Q: The target is an antibiotic biosynthesis monooxygenase from Burkholderiales.

Target sequence: MIIEVTTLHIHPGQNQAFEAAITQAAQSFIAPFPGCLGYSIRRCIEERSQYVIEIRWKTLEDHMEGFRKSKVFTAWRAAISEHFAQAPGTFHYECLEQYSA

Starting nanobody, numbered sequentially: QVQLVESGGGLVQAGGSLRLSCAASRSLASFGIVGWYRQAPGKQRELVADITRSGFTNYADSVKGRFTIARDNAKNTAYLQMNSLKPEDTAVYYCNAFKVSGGILDLWGQGTQVTVSS

Structure prediction before any mutation:
């Protein structure tokens, strides 16, 4: 399992429109995509225009060779990219430890 | 109806350059993403580059640093500047315009041949 962490920066004043767009787009394009194990969308408390989407993938290849090379990725970008103030930042992580209290 | 017409393909020596154009018959600005795909004989069509309405680009790894995509919404035209061409770049190149608003619309041009000789 690999975790994609994508940081998004949104134009000031577009928060509500972006939140609606990304929520719908994730349900339509991310959730059903082969290899997606789940996702979460988070709004930064300190910086109102900053968001993170975390996507759990079965493998790195499901994201990089599957999703990112598909027309579904094109649809995903078409749905949300007009809100971006700058290019998204994306990194992938392996889980070393997971604890729940 | 929006139609896409590619131009600028042809035969070029390895190391050379070509500039592809994609003319849209109506407003290109209504499309959130415009891009170029290519298909070599016996291979699947693959993304080369695309660009959002706001100007954010995406490139295939095999063309990064050599190809540049641009769109001119005022002229209803998208461009692919192809530099340092290699024989492996030989393919039919297709313009694509894509939008999600008001329903998915996925438009393709007829293609233009690019042939890179060694």
């Amino acid at each position: 399992m690999i975790i994609e962490v994508t940081t998004l920066h949104i134009h000031p004043g577009q928060n509500q429109a972006f939140e609606a767009a990304i929520t719908q787009a994730a349900q339509s394009f991310i959730a059903p995509f082969p290899g997606c194990l789940g996702y979460s969308i988070r709004r930064c408390i300190e910086e109102r225009s900053q968001y993170v989407i975390e996507i759990r993938w079965k493998t790195l290849e499901d994201h990089m060779e599957g999703f990112r090379k598909s027309k579904v990725f094109t649809a995903w970008r078409a749905a949300i990219s007009e809100h971006f103030a700058q290019a998204p930042g994306t990194f992938h992580y392996e889980c070393l430890e997971q604890y729940s209290a | 109806q929006v139609q896409l017409v590619e131009s600028g393909g042809g035969l070029v020596q390895a190391g050379g350059s070509l500039r592809l154009s994609c003319a849209a018959s109506r407003s290109l600005a209504s499309f959130g993403i415009v891009g170029w795909y290519r298909q070599a004989p016996g291979k699947q069509r693959e993304l080369v580059a695309d660009i959002t309405r706001s100007g954010f680009t995406n490139y295939a790894d095999s063309v990064k640093g050599r190809f540049t995509i641009a769109r001119d919404n005022a002229k209803n035209t998208a461009y692919l500047q192809m530099n340092s061409l290699k024989p492996e770049d030989t393919a039919v190149y297709y313009c694509n315009a894509f939008k999600v608003s008001g329903g998915i619309l996925d438009l393709w041009g007829q293609g233009t041949q690019v042939t890179v000789s060694s």

A: All structures and effects on binding here are computed predictions, not measurements.

Q: What do p.Ile33Trp and p.Thr52Arg do to the nanobody?

A: The modelled interaction gets much weaker, leaving no reliable pose. Ile33 in CDR1 sits against the target's helical Thr74, Arg77 and Ala78, where tryptophan may not fit. Thr52 in CDR2 grazes target Arg77 and Ser81, so arginine could bring like charges together.

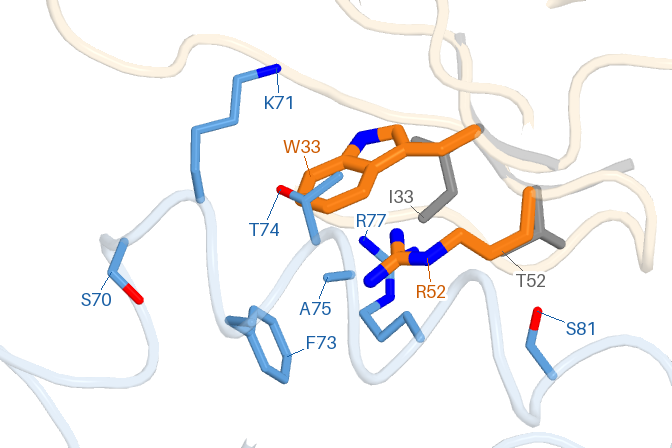
Overlay of p.Ile33Trp and p.Thr52Arg near target Thr74 and Arg77, with old side chains gray, new ones orange and target residues blue. Here and below, any dashes link polar atoms that lie close in one sampled model; the text counts only contacts that most of the models share.

Q: And p.Phe56Gly with p.Phe98Val?

A: This is a poorer predicted binder, its placement uncertain. Phe56 in CDR2 rests on the target loop at Phe84, Gln86 and Ala87; Phe98 in CDR3 covers target Thr74, Ala75 and Ala78. Both mutations probably give up buried hydrophobic surface.

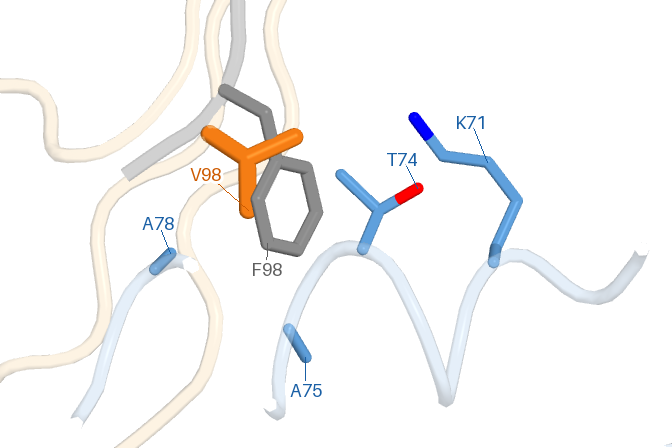
Close-up of p.Phe98Val beside target Thr74, Ala75 and Ala78.

Q: What about p.Ile33Thr, p.Thr52Asp, p.Phe56Leu and p.Asn58Trp?

A: The variant is predicted to bind far more weakly. Threonine makes the helix contact more polar, aspartate adds charge, and leucine removes the ring from the loop contact. Tryptophan adds bulk where Asn58 only brushes target Arg68, Phe73 and Arg77. With no dependable pose, the cause stays open.

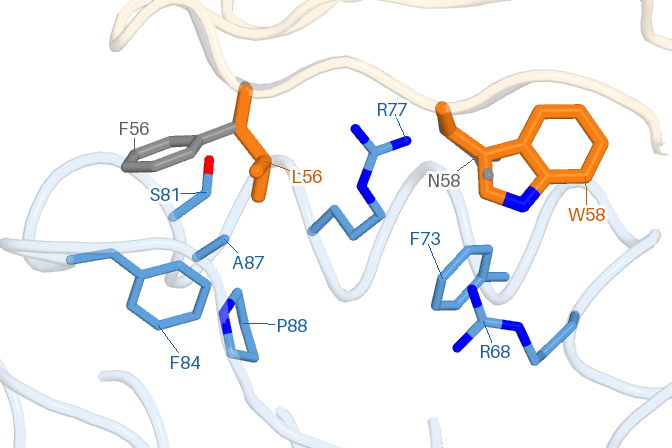
Overlay of p.Phe56Leu and p.Asn58Trp near target Arg77 and Phe84.

Q: How do p.Thr52Asn and p.Phe98Asp fare?

A: The modelled interaction weakens sharply. Asparagine alters only a marginal contact, so the likelier problem is aspartate, whose charge would lose water against the target alanines that Phe98 covers.

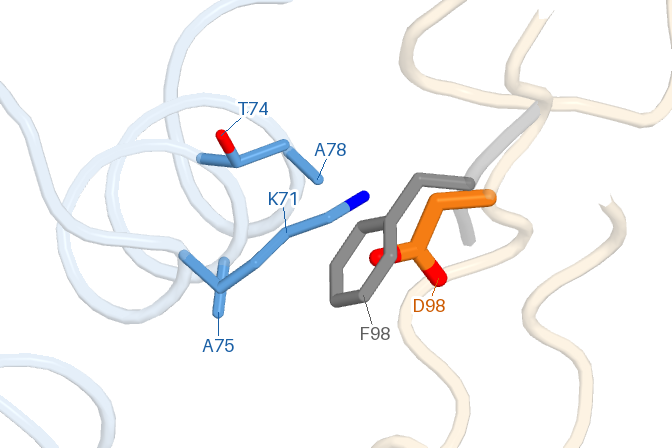
Overlay of p.Phe98Asp near target Ala75 and Ala78.

Q: What follows from p.Thr52Tyr and p.Phe56Arg?

A: A much poorer predicted binder. Tyrosine may crowd target Arg77 and Ser81, while arginine replaces the ring against target Phe84 with a flexible, charged chain.

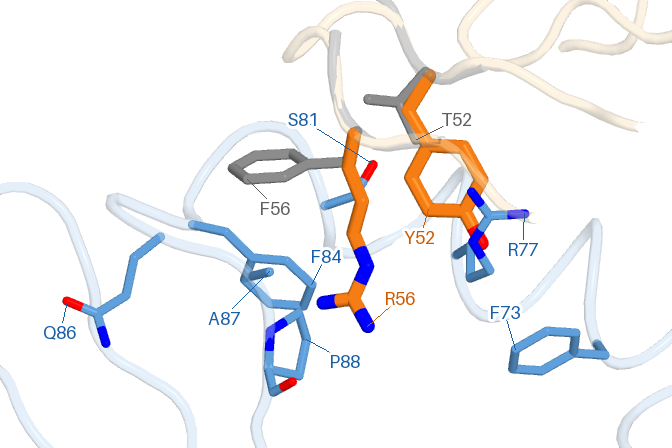
Overlay of p.Thr52Tyr and p.Phe56Arg near target Ser81 and Phe84.

Q: And p.Ser54Asp, p.Phe56Gln, p.Asn96His and p.Phe98Leu?

A: Predicted binding is far weaker, and the pose is unresolved. Ser54 skims target Ser81 and Glu82, which could repel aspartate. Glutamine makes the loop contact polar, histidine may disrupt Asn96's hydrogen bond to target Lys71, and leucine shrinks the helix contact. Their effects cannot be separated.

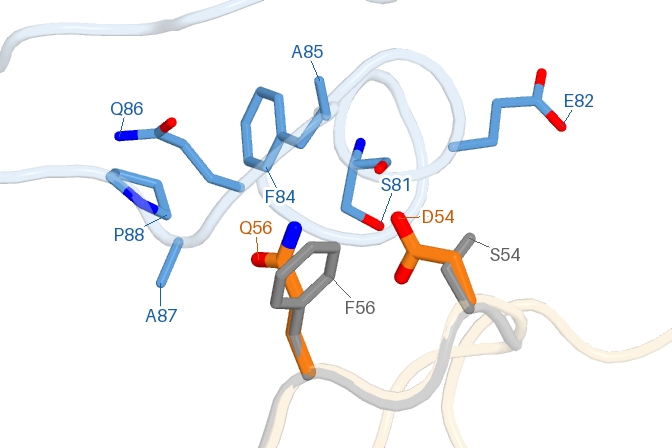
Overlay of p.Ser54Asp and p.Phe56Gln near target Glu82 and Phe84.

Q: What about p.Arg53Lys with p.Phe98Leu?

A: The modelled interaction gets stronger, and this becomes the working design. Arg53's salt bridge to target Glu82 dwindles to a glancing lysine contact, but Leu98 keeps Thr74, Ala75 and Ala78 covered. The nanobody's Val100, already on target Ala75, also reaches Phe29 and Ala79. Leucine may let CDR3 settle closer, though neither mutation is tested alone.

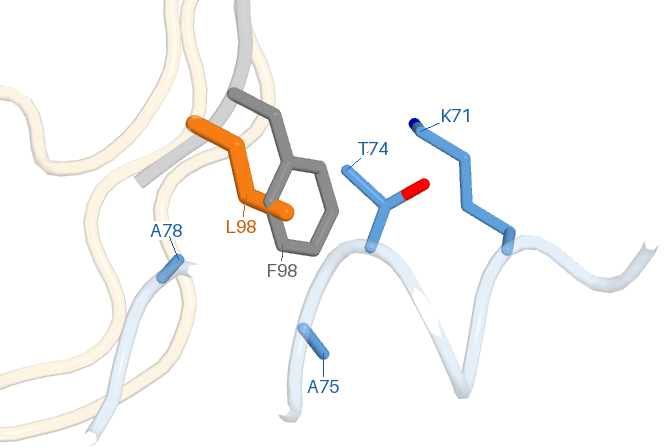
Close-up of p.Phe98Leu beside target Thr74, Ala75 and Ala78.

Q: From there, what do p.Ile33Met and p.Leu98Phe do?

A: The result is predicted to bind much more weakly. Both positions meet target Thr74 and Ala78, and larger or longer residues may compete for room. Phenylalanine is tolerated in the starting design, which casts suspicion on methionine or the combination.

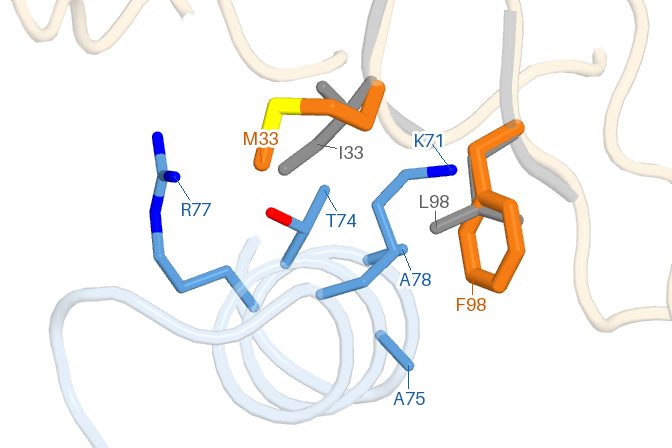
Overlay of p.Ile33Met and p.Leu98Phe near target Thr74 and Ala78.

Q: And p.Asp50Glu with p.Asp106Gly?

A: The modelled interaction gets far weaker. The nanobody's Asp50 forms a salt bridge with target Arg77, and its Asp106 with target Lys71. Glutamate keeps the charge but may overshoot, while glycine removes it altogether.

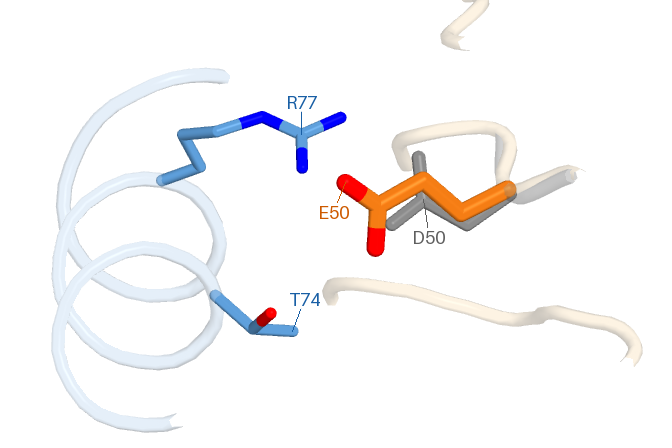
Overlay of p.Asp50Glu near target Thr74 and Arg77.

Q: How about p.Ile33Met with p.Asp106Glu?

A: This is a much poorer predicted binder, without a trustworthy pose. Methionine again replaces a branched side chain against the helix, and glutamate lengthens the partner of target Lys71. Both preserve the general chemistry, suggesting that shape or reach matters.

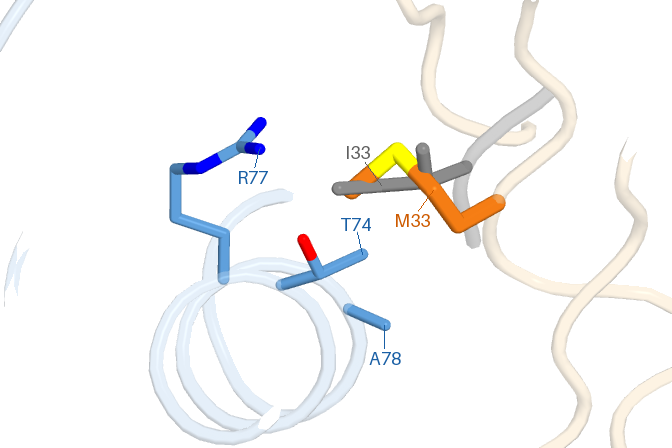
Close-up of p.Ile33Met beside target Thr74, Arg77 and Ala78.

Q: What happens with p.Ser54Arg and p.Val100Asp?

A: Predicted binding weakens greatly. In the working design, Ser54 hydrogen-bonds to the backbone of target Glu82, which long arginine may not manage. Aspartate puts charge where Val100 meets target Phe29, Ala75, Ala78 and Ala79, a nonpolar patch.

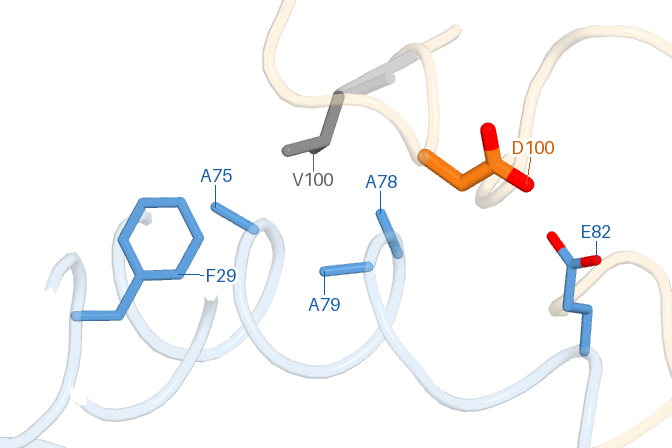
Overlay of p.Val100Asp near target Phe29, Ala75 and Ala79.

Q: And p.Ile33Tyr, p.Thr52Asn, p.Asn58Trp and p.Leu98Thr?

A: The modelled interaction is much weaker. Rings at 33 and 58 may crowd target Arg77. Asparagine changes a side chain now resting on target Ser81, and threonine offers the helix less hydrophobic surface than Leu98.

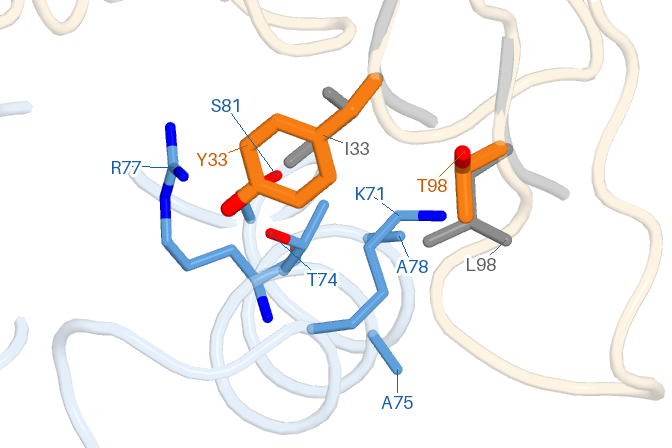
Overlay of p.Ile33Tyr and p.Leu98Thr near target Thr74, Arg77 and Ala78.

Q: What about p.Lys53Tyr and p.Leu98Tyr?

A: The pair gives a far poorer predicted binder. Position 53 loses its positive charge near target Glu82, although that contact is faint. At 98, tyrosine adds bulk and a hydroxyl that may lack a partner against the helix.

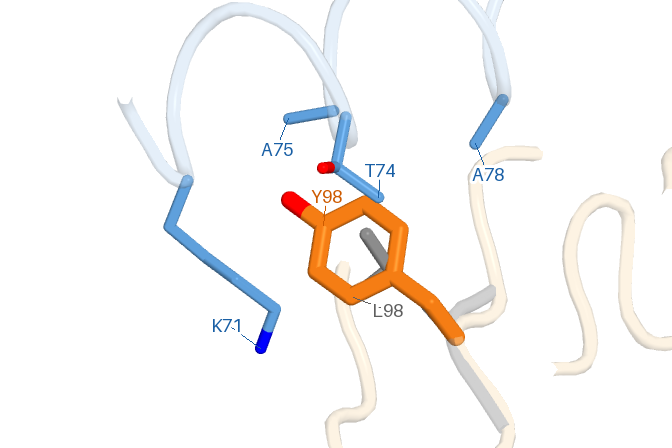
Overlay of p.Leu98Tyr near target Thr74, Ala75 and Ala78.

Q: And p.Ser54Gln, p.Asn96Glu, p.Leu98Gln and p.Asp106Gln?

A: This is predicted to bind far more weakly, with no settled placement. Glutamate at 96 could attract target Lys71, but Asp106's salt bridge partner charge is removed. Glutamines also replace hydrophobic Leu98 and the serine bonded to the target backbone, so several losses may combine.

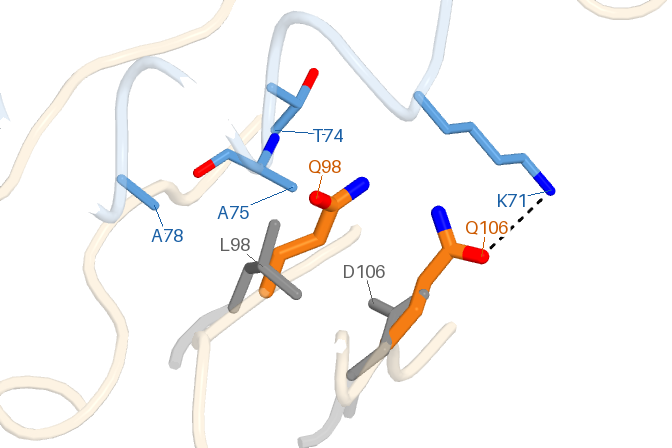
Close-up of p.Leu98Gln and p.Asp106Gln beside target Lys71 and Ala75.

Q: What comes of p.Ser54Leu and p.Phe56Glu?

A: The modelled interaction gets considerably weaker. Leucine cannot make serine's side-chain hydrogen bond to target Glu82, and glutamate probably suits the surface around target Phe84 and Ala87 less well than a ring.

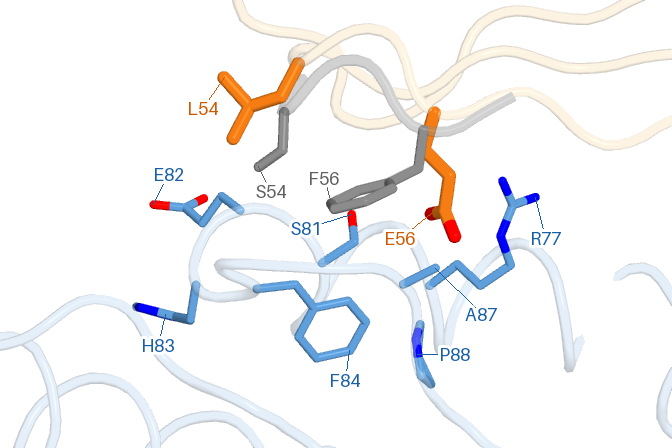
Close-up of p.Ser54Leu and p.Phe56Glu beside target Glu82 and Phe84.

Q: How do p.Ala29Ser and p.Ile33Val fare?

A: They give a better predicted binder, which becomes the working design. Nanobody position 29 has no stable target contact before or after. Val33 retains target Thr74, Arg77 and Ala78; Phe56 gains a backbone hydrogen bond to Arg77, while Leu98 leaves Ala78. The shorter branched residue may allow a closer fit, though serine could act indirectly.

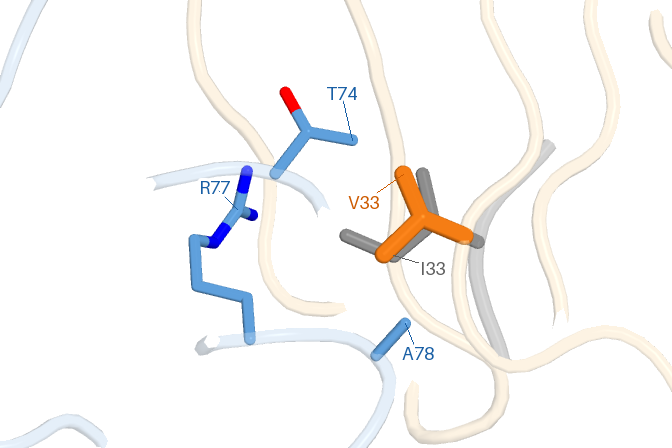
Close-up of p.Ile33Val beside target Thr74, Arg77 and Ala78.

Q: And p.Ser54Gly, p.Asn58Leu, p.Ser101Ala and p.Leu105Val?

A: This is predicted to bind more tightly and is carried forward. Leu58 lies against target Arg77, which asparagine only grazes, plausibly using its nonpolar stem. The nanobody's Ile104 gains target Ala75, while Phe56's backbone hydrogen bond disappears. Gly54 gives up light contacts with target Ser81 and Glu82, and positions 101 and 105 make no consistent contact either way. No single mutation can take the credit.

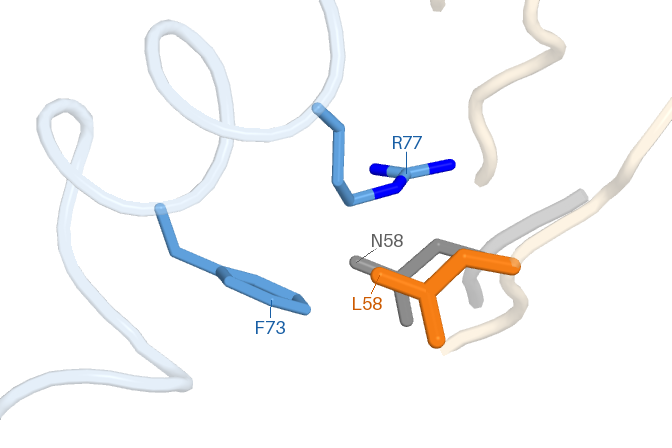
Close-up of p.Asn58Leu beside target Phe73 and Arg77.

Q: What about p.Asp50Thr, p.Asn96Gly, p.Leu98Glu and p.Asp106Asn?

A: The modelled interaction gets much weaker, and the pose becomes unreliable. The mutations remove the charges paired with target Arg77 and Lys71, delete Asn96's hydrogen bond to Lys71, and put charge where Leu98 covers target Thr74 and Ala75. Any could contribute.

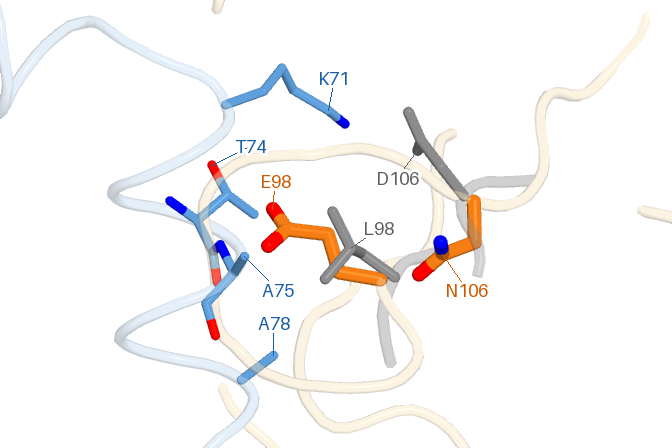
Overlay of p.Leu98Glu and p.Asp106Asn near target Lys71 and Ala75.

Q: Which design is best overall?

A: The one combining p.Ala29Ser, p.Ile33Val, p.Arg53Lys, p.Ser54Gly, p.Asn58Leu, p.Phe98Leu, p.Ser101Ala and p.Leu105Val. It is a far better predicted binder than the start, with a confidently modelled interface.

Final sequence: QVQLVESGGGLVQAGGSLRLSCAASRSLSSFGVVGWYRQAPGKQRELVADITKGGFTLYADSVKGRFTIARDNAKNTAYLQMNSLKPEDTAVYYCNALKVAGGIVDLWGQGTQVTVSS

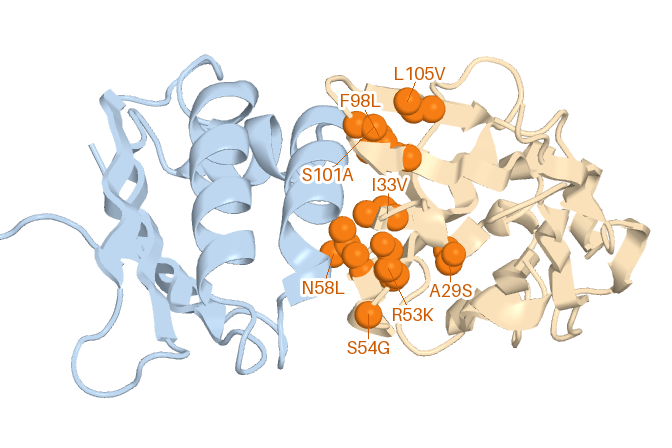
The final complex, with the target pale blue, the nanobody pale orange and mutated side chains as orange spheres.

Q: What does this target want from a binder?

A: The predictions favor aliphatic side chains on its helical face: the nanobody's Val33 and Leu98 around target Thr74, Val100 and Ile104 against target Phe29 and Ala75, and Leu58 along target Arg77. Aromatic Phe56 covers the target loop at Phe84, Gln86 and Ala87, and small Thr52 rests on target Ser81. Asp50 pairs with target Arg77, while Asp106 and Asn96 hold target Lys71. The salt bridge to target Glu82 appears dispensable.

They disfavor enlarging 33 or 52, placing polar or charged residues at 98 or 100, and replacing Phe56 or either aspartate. Since every step combines mutations, these preferences are inferred from patterns across the variants.